# Side-chain substitutions in a minibinder against a transcriptional regulator

The target was a transcriptional regulator.

Target sequence: MPEAPPPAPTGDELLKVLSALGNPHRMRIVAALMESRNYVSALARLIGMGRPLLHMHLQRLEAAGLVAGTLEVAEDGKTVKYFDVTPFFYELTPRVVAQAAATITDTTETDRTAGRSAKEEAK

Starting binder sequence: MSERVKKFIERLKKEAKKKGLSVDRIVVDFGYDEDAYAVKFPLNNEDDPDKVVVVYLYKDGTVEVYNGFIEKFKEYKSEEEMIKDFFN

Here is the predicted structure of the unmutated complex.
Amino acid sequence: MPEAPPPAPTGDELLKVLSALGNPHRMRIVAALMESRNYVSALARLIGMGRPLLHMHLQRLEAAGLVAGTLEVAEDGKTVKYFDVTPFFYELTPRVVAQAAATITDTTETDRTAGRSAKEEAK
Amino acid sequence: MSERVKKFIERLKKEAKKKGLSVDRIVVDFGYDEDAYAVKFPLNNEDDPDKVVVVYLYKDGTVEVYNGFIEKFKEYKSEEEMIKDFFN
Repeated sequence: MPEAPPPAPTGDELLKVLSALGNPHRMRIVAALMESRNYVSALARLIGMGRPLLHMHLQRLEAAGLVAGTLEVAEDGKTVKYFDVTPFFYELTPRVVAQAAATITDTTETDRTAGRSAKEEAK
Repeated sequence: MSERVKKFIERLKKEAKKKGLSVDRIVVDFGYDEDAYAVKFPLNNEDDPDKVVVVYLYKDGTVEVYNGFIEKFKEYKSEEEMIKDFFN
């Protein structure tokens, strides 16, 4: 029997996740990282993507909690960031979406640049 | 911030102004696993996070650009070549 699903995401969390996954490049990046963790230069070569584009996509995925980066220093002294997928799981049903929609606070405001007491995160 | 990056940003703003474009939200960062600076900006204060320009300025003088407004990637041998092509 499958276990009960995790608590439903907030609307703001679900929007962030869906926005991050709603792109073919980002879906392919997740698929590549599912095969093995990788650093940015190697990942770019693997999927045939320019590094600036990959940079943007990885930041979007990381901000949504779908991948995580770990900084390592190579023997030549360069900083190398390895990415891996997180063990994320999201159940998408009309009920989950409807409940999440009721909790949406603001789709255009960023928490990182303004301290806001009005924004709610999933506990 | 290196003098090279400062000069690049000054050139970028001057050329953007000539074309009637705003590049007011420039963010400078390090490239992940390359010895490069990443210069990131929207055009005209666009808020869509997929509509950004990302410029990699490598130590050897080469430049890579992703322009999210036209979804194009390009490589250049110099900042001057990049700026000329980007602003036509």

All complexes were computer models, and the binding outcomes drawn from them were predicted rather than measured.

## 1. K40Q

Binder K40, on strand 2, hydrogen-bonded to target Q59. Its replacement by glutamine seemed to help predicted binding, and this mutant became the template, the best design so far and the base for further substitutions. Q40 kept the bond, while binder D29 and A38 gained contacts with target H55. A shorter, neutral side chain may have let the sheet settle against this target helix.

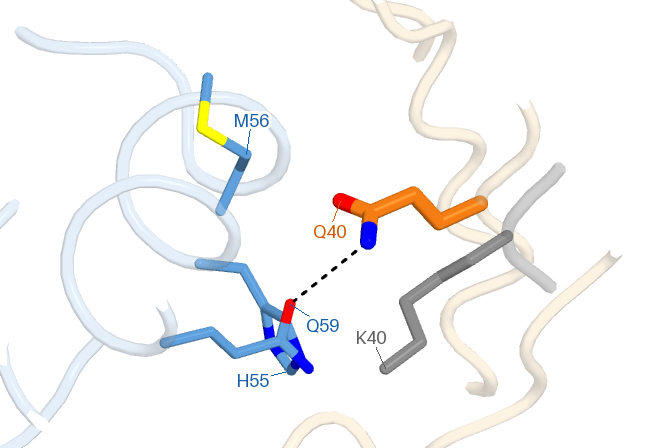
K40Q beside target H55, M56 and Q59, with the old side chain gray, the new one orange and target residues blue. Throughout, dashed lines are the polar contacts of just the one model drawn; some don't hold up in repeat predictions, and the text doesn't count them.

## 2. D50N/E64N

Binder loop residue D50 formed salt bridges with target R26 and R60, and E64, on strand 4, rested against target P52. Relative to the template, predicted binding deteriorated sharply. The mutant could not be placed reliably on the target. Losing two negative charges near an arginine-rich surface was a plausible cause, though neither substitution was tested alone.

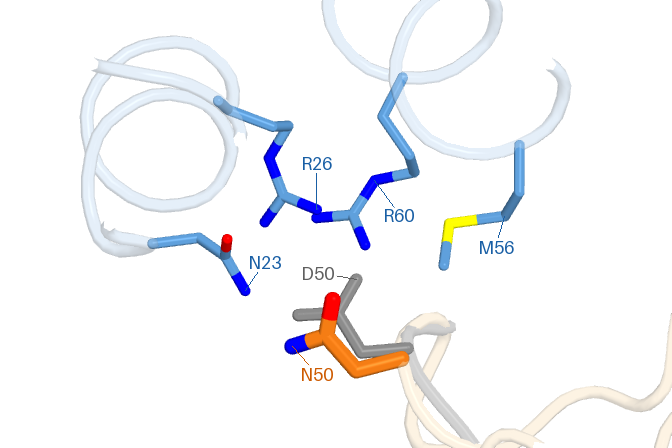
D50N, laid onto the earlier design's pose, with target N23, R26, M56 and R60.

## 3. D35W/V54Y

Binder D35, on strand 2, had no lasting target contact, whereas V54, on strand 3, lay against target P52 and M56. The prediction was that this mutant probably bound far worse. No dependable binding arrangement emerged. Tyrosine may have been too large for the valine's space, but the tryptophan could also have contributed.

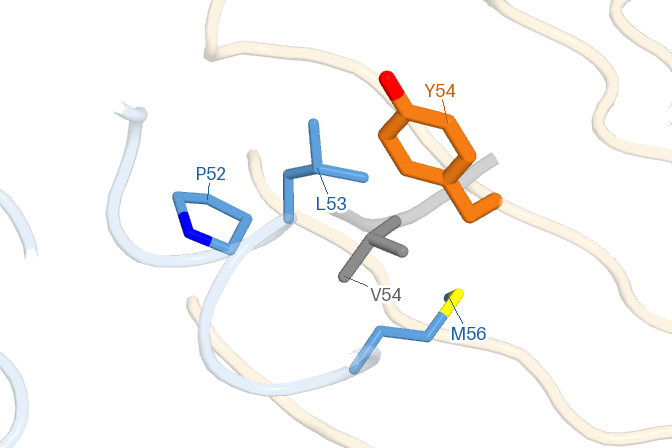
V54Y with target P52, L53 and M56.

## 4. Y66I

Binder Y66, on strand 4, touched target L53. Isoleucine here seemed to hurt predicted binding. It reached both P52 and L53, but binder D50 lost its salt bridge to target R60, and binder Y32 exchanged target H55 for L71 and T79. The branched side chain perhaps seated the sheet less favorably than the flat ring had.

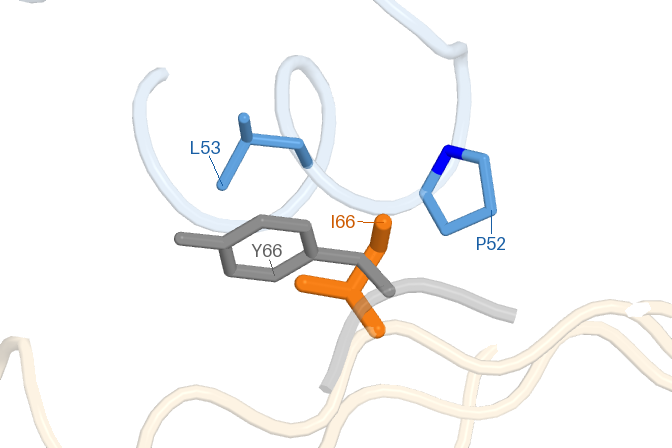
Y66I with target P52 and L53.

## 5. E34D

Binder loop residue E34 lay against target R51 and formed a salt bridge with it. With aspartate, computed binding improved, and the mutant became the template. D34 kept both interactions, while nearby Y32 left target H55 for L71, T79 and V80. Holding the same charge on a shorter side chain may have reduced the cost of ordering the loop.

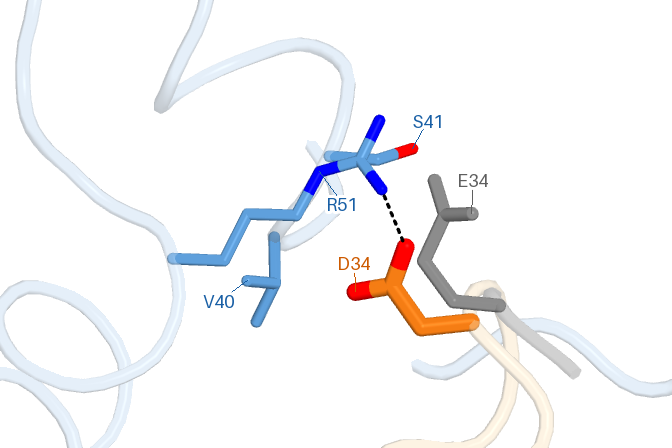
E34D with target V40, S41 and R51.

## 6. Q40R/D47E

Binder Q40 now hydrogen-bonded to target Q59 and R60, while loop residue D47 had no regular partner on the target. As modelled, the mutant was probably a worse binder than the template. R40 touched Q59 without either hydrogen bond, and E47 stayed unengaged. A positive charge near R60 was the likelier cause, although the substitutions were not separated.

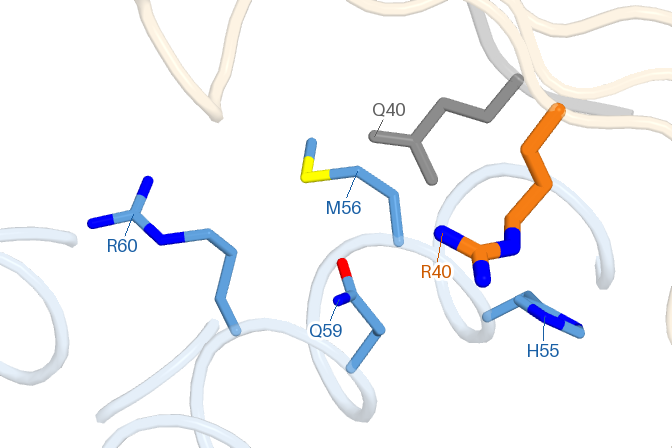
Q40R with target H55, M56, Q59 and R60.

## 7. Y56N

Binder Y56, on strand 3, lay across target R51, P52 and H55 and hydrogen-bonded to H55. Asparagine seemed to hurt predicted binding severely. It retained the hydrogen bond and the P52 contact but lost the packing with R51 and H55, and binder D29 also disengaged from H55. The ring's broad surface apparently supplied something that the hydrogen bond alone could not.

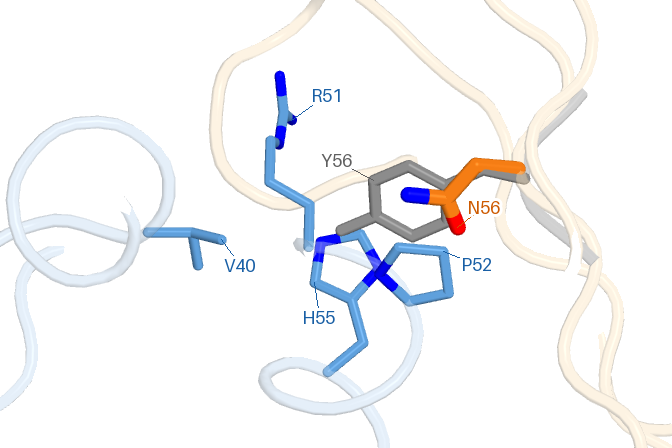
Y56N with target V40, R51, P52 and H55.

## 8. D47W

Binder D47 sat in a loop without persistent target contact. With tryptophan in its place, predicted binding remained essentially unchanged, and the template was retained. W47 found no stable partner either, suggesting that added hydrophobic surface offered little outside the interface.

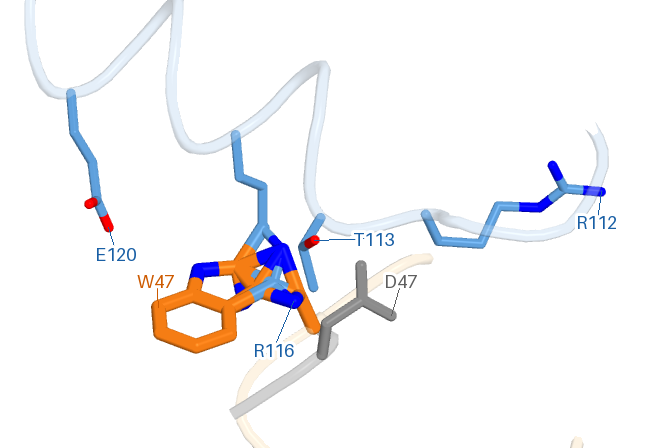
D47W with target R112, T113, R116 and E120.

## 9. V52M

Binder loop residue V52 only grazed target M56 and R60. The methionine mutant was predicted to be a probable loss in binding relative to the template. M52 made fuller contact with M56, so the contacts did not explain the decline.

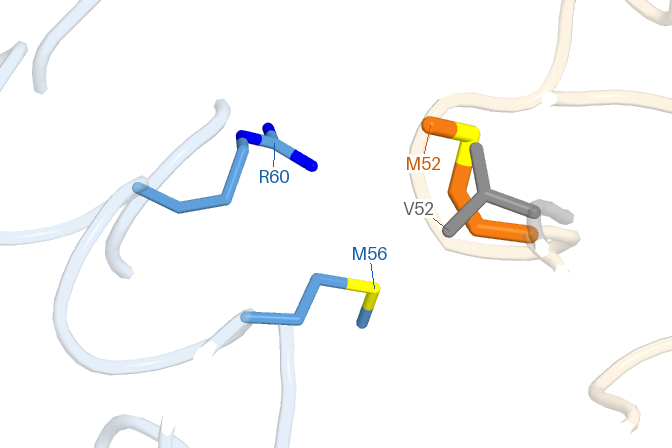
V52M with target M56 and R60.

## 10. G31H

Binder G31, on strand 1, made marginal contact with target H55. Histidine seemed to hurt modelled binding greatly. H31 pressed against target V40 and H55, binder Y58 and E64 gained polar interactions with target R51, and binder Y32 lost target V80. These mostly added contacts gave no clear explanation, though the ring may have crowded a tight space.

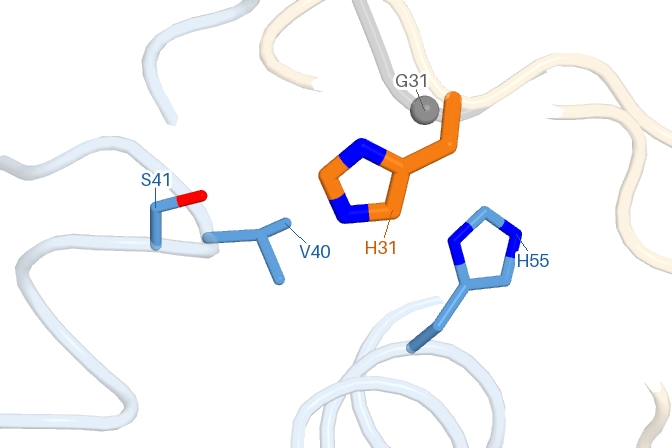
G31H with target V40, S41 and H55.

## 11. D50A

Binder D50 hydrogen-bonded to target N23 and paired with target R26. Against the template, predicted binding of the alanine mutant deteriorated steeply. A50 merely brushed target M56 and R60, and the binder shifted, losing the hydrogen bonds from its D29 to target H55 and Q59. The carboxylate probably anchored this loop, a reading consistent with D50N/E64N.

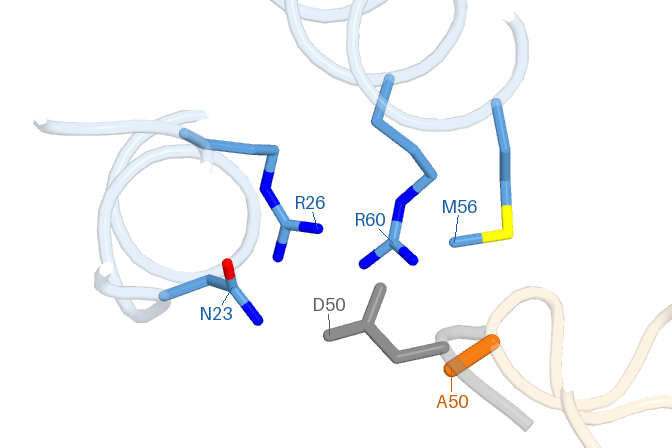
D50A with target N23, R26, M56 and R60.

## 12. G31N/D47P

Binder G31 scarcely reached target H55, and D47 lay outside the interface. By prediction, the mutant was probably a better binder, and it became the template. N31 lightly touched target V40 and H55, while P47 remained unengaged. Binder Y58 gained a hydrogen bond to target R51, although binder Y32 and P49 lost some packing. Asparagine may have fitted where the larger histidine did not, or proline may have stiffened its loop; neither could be credited alone.

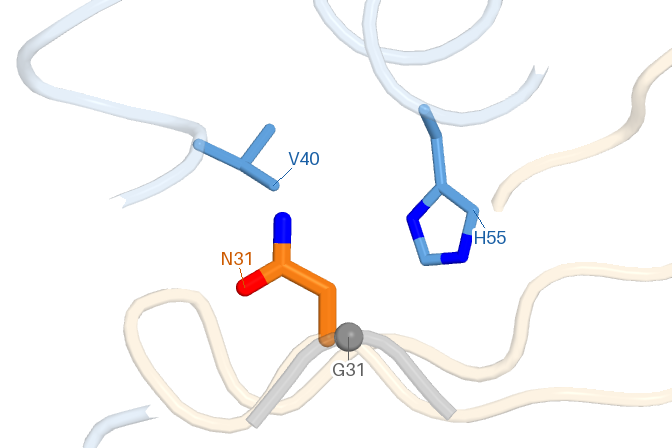
G31N with target V40 and H55.

## 13. V52D

Binder V52 still skimmed target M56 and R60. Aspartate seemed to hurt predicted binding. D52 kept only a faint contact with M56, and the hydrogen bonds from binder Q40 to target Q59 and R60 disappeared, as did that from binder D29 to target H55. Since methionine had also fared worse, the position appeared to prefer a side chain both compact and nonpolar.

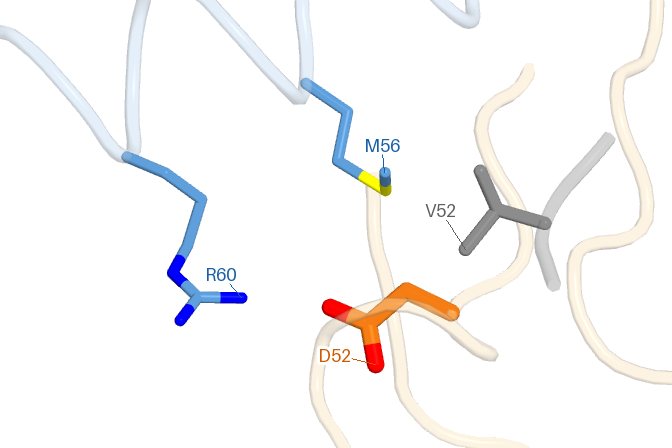
V52D with target M56 and R60.

## 14. F73E

Binder F73, on strand 5, rested on target G50 and L53. With glutamate, computed binding held at about the level of the template, which was kept. E73 hydrogen-bonded to the backbone of G50, possibly offsetting the lost packing.

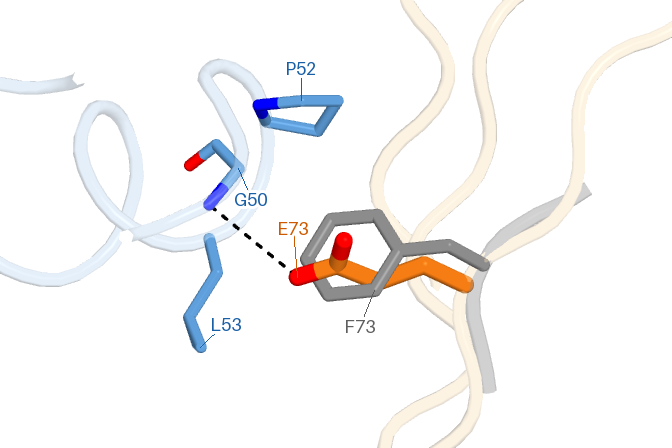
F73E with target G50, P52 and L53.

## 15. V54W/E64I

Binder V54 contacted target P52 and M56, while binder E64 touched P52 and formed a salt bridge with target R51. The model indicated that this mutant was probably a much worse binder. W54 met target M56 and Q59, I64 held no lasting contact, and the binder moved, separating its D29 from target H55. Excess bulk at position 54, the missing salt bridge, or both could have been responsible.

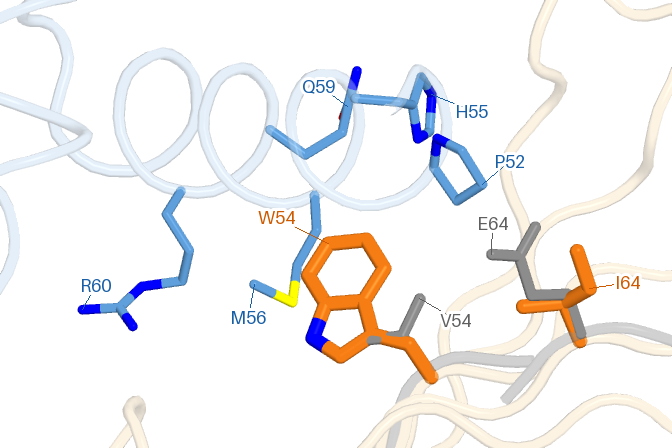
V54W/E64I, with the old binder laid onto the new pose, beside target P52, H55, M56, Q59 and R60.

## 16. Q40Y

Binder Q40 linked target Q59 and R60 through hydrogen bonds. Tyrosine seemed to weaken predicted binding. Y40 instead bonded to target H55 and lay against H55 and M56, while binder A38 lost its H55 contact. Together with the lysine and arginine variants, this suggested that a modest-sized neutral amide suited the site best.

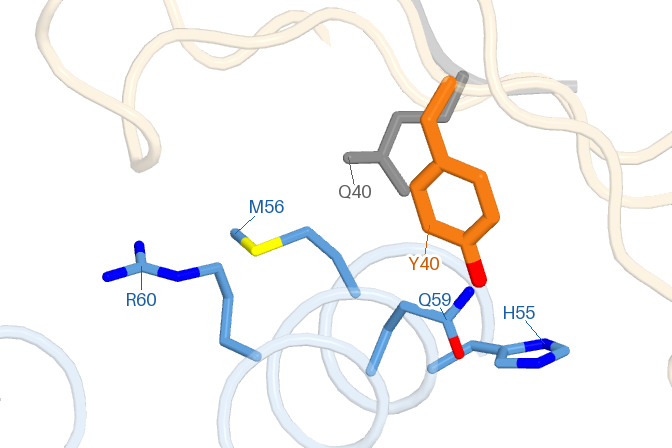
Q40Y with target H55, M56, Q59 and R60.

## 17. V55A/F69Y

Neither binder V55, on strand 3, nor loop residue F69 consistently touched the target. The pair was probably neutral for predicted binding and was not carried forward. Binder Q40 gained a contact with target M56, but both new side chains stayed outside the interface, which likely explained the tolerance.

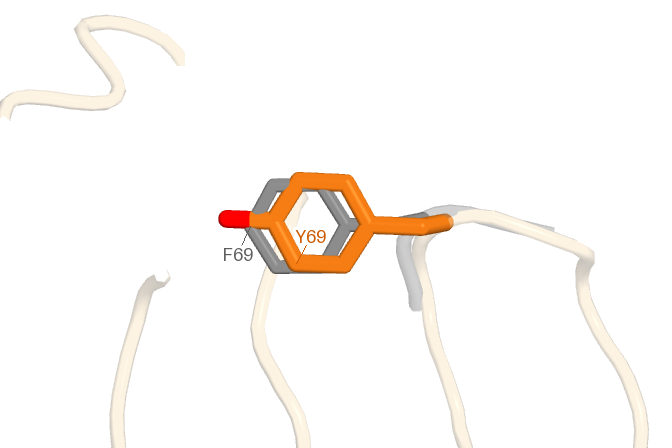
F69Y, with no target residue near enough to be drawn.

## The best design and what the target favored

The best design was mutant 12, which carried G31N/E34D/K40Q/D47P. It was predicted to bind far better than the starting design, and its interface was modelled with confidence.

Final binder sequence: MSERVKKFIERLKKEAKKKGLSVDRIVVDFNYDDDAYAVQFPLNNEPDPDKVVVVYLYKDGTVEVYNGFIEKFKEYKSEEEMIKDFFN

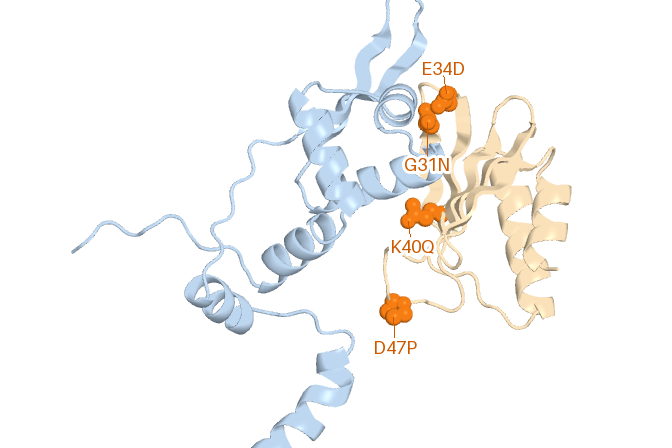
The whole final complex, with the target pale blue, the binder pale orange and side chains differing from the start as orange spheres.

The predictions favored a binder sheet fitted closely against the target helix running from R51 to R60. At its center, they preferred aromatic Y56 across target R51, P52 and H55, with Y66 on target L53, and compact valines at 52 and probably 54. Neutral Q40 served target Q59 and R60, alongside binder D29 on H55 and Q59.

Around this center, the favored binder met the target's arginines with acids: D50 for R26 and R60, and the short D34, together with E64, for R51. The value of E64 was never isolated. Binder positions 47, 55, 69 and 73 tolerated substitution.

The predictions argued against removing the charge at 50 or the ring at 56, placing histidine at 31 and, less certainly, putting a large aromatic at 54 or a positive charge at 40. Matching size and charge appeared to matter more than adding contacts.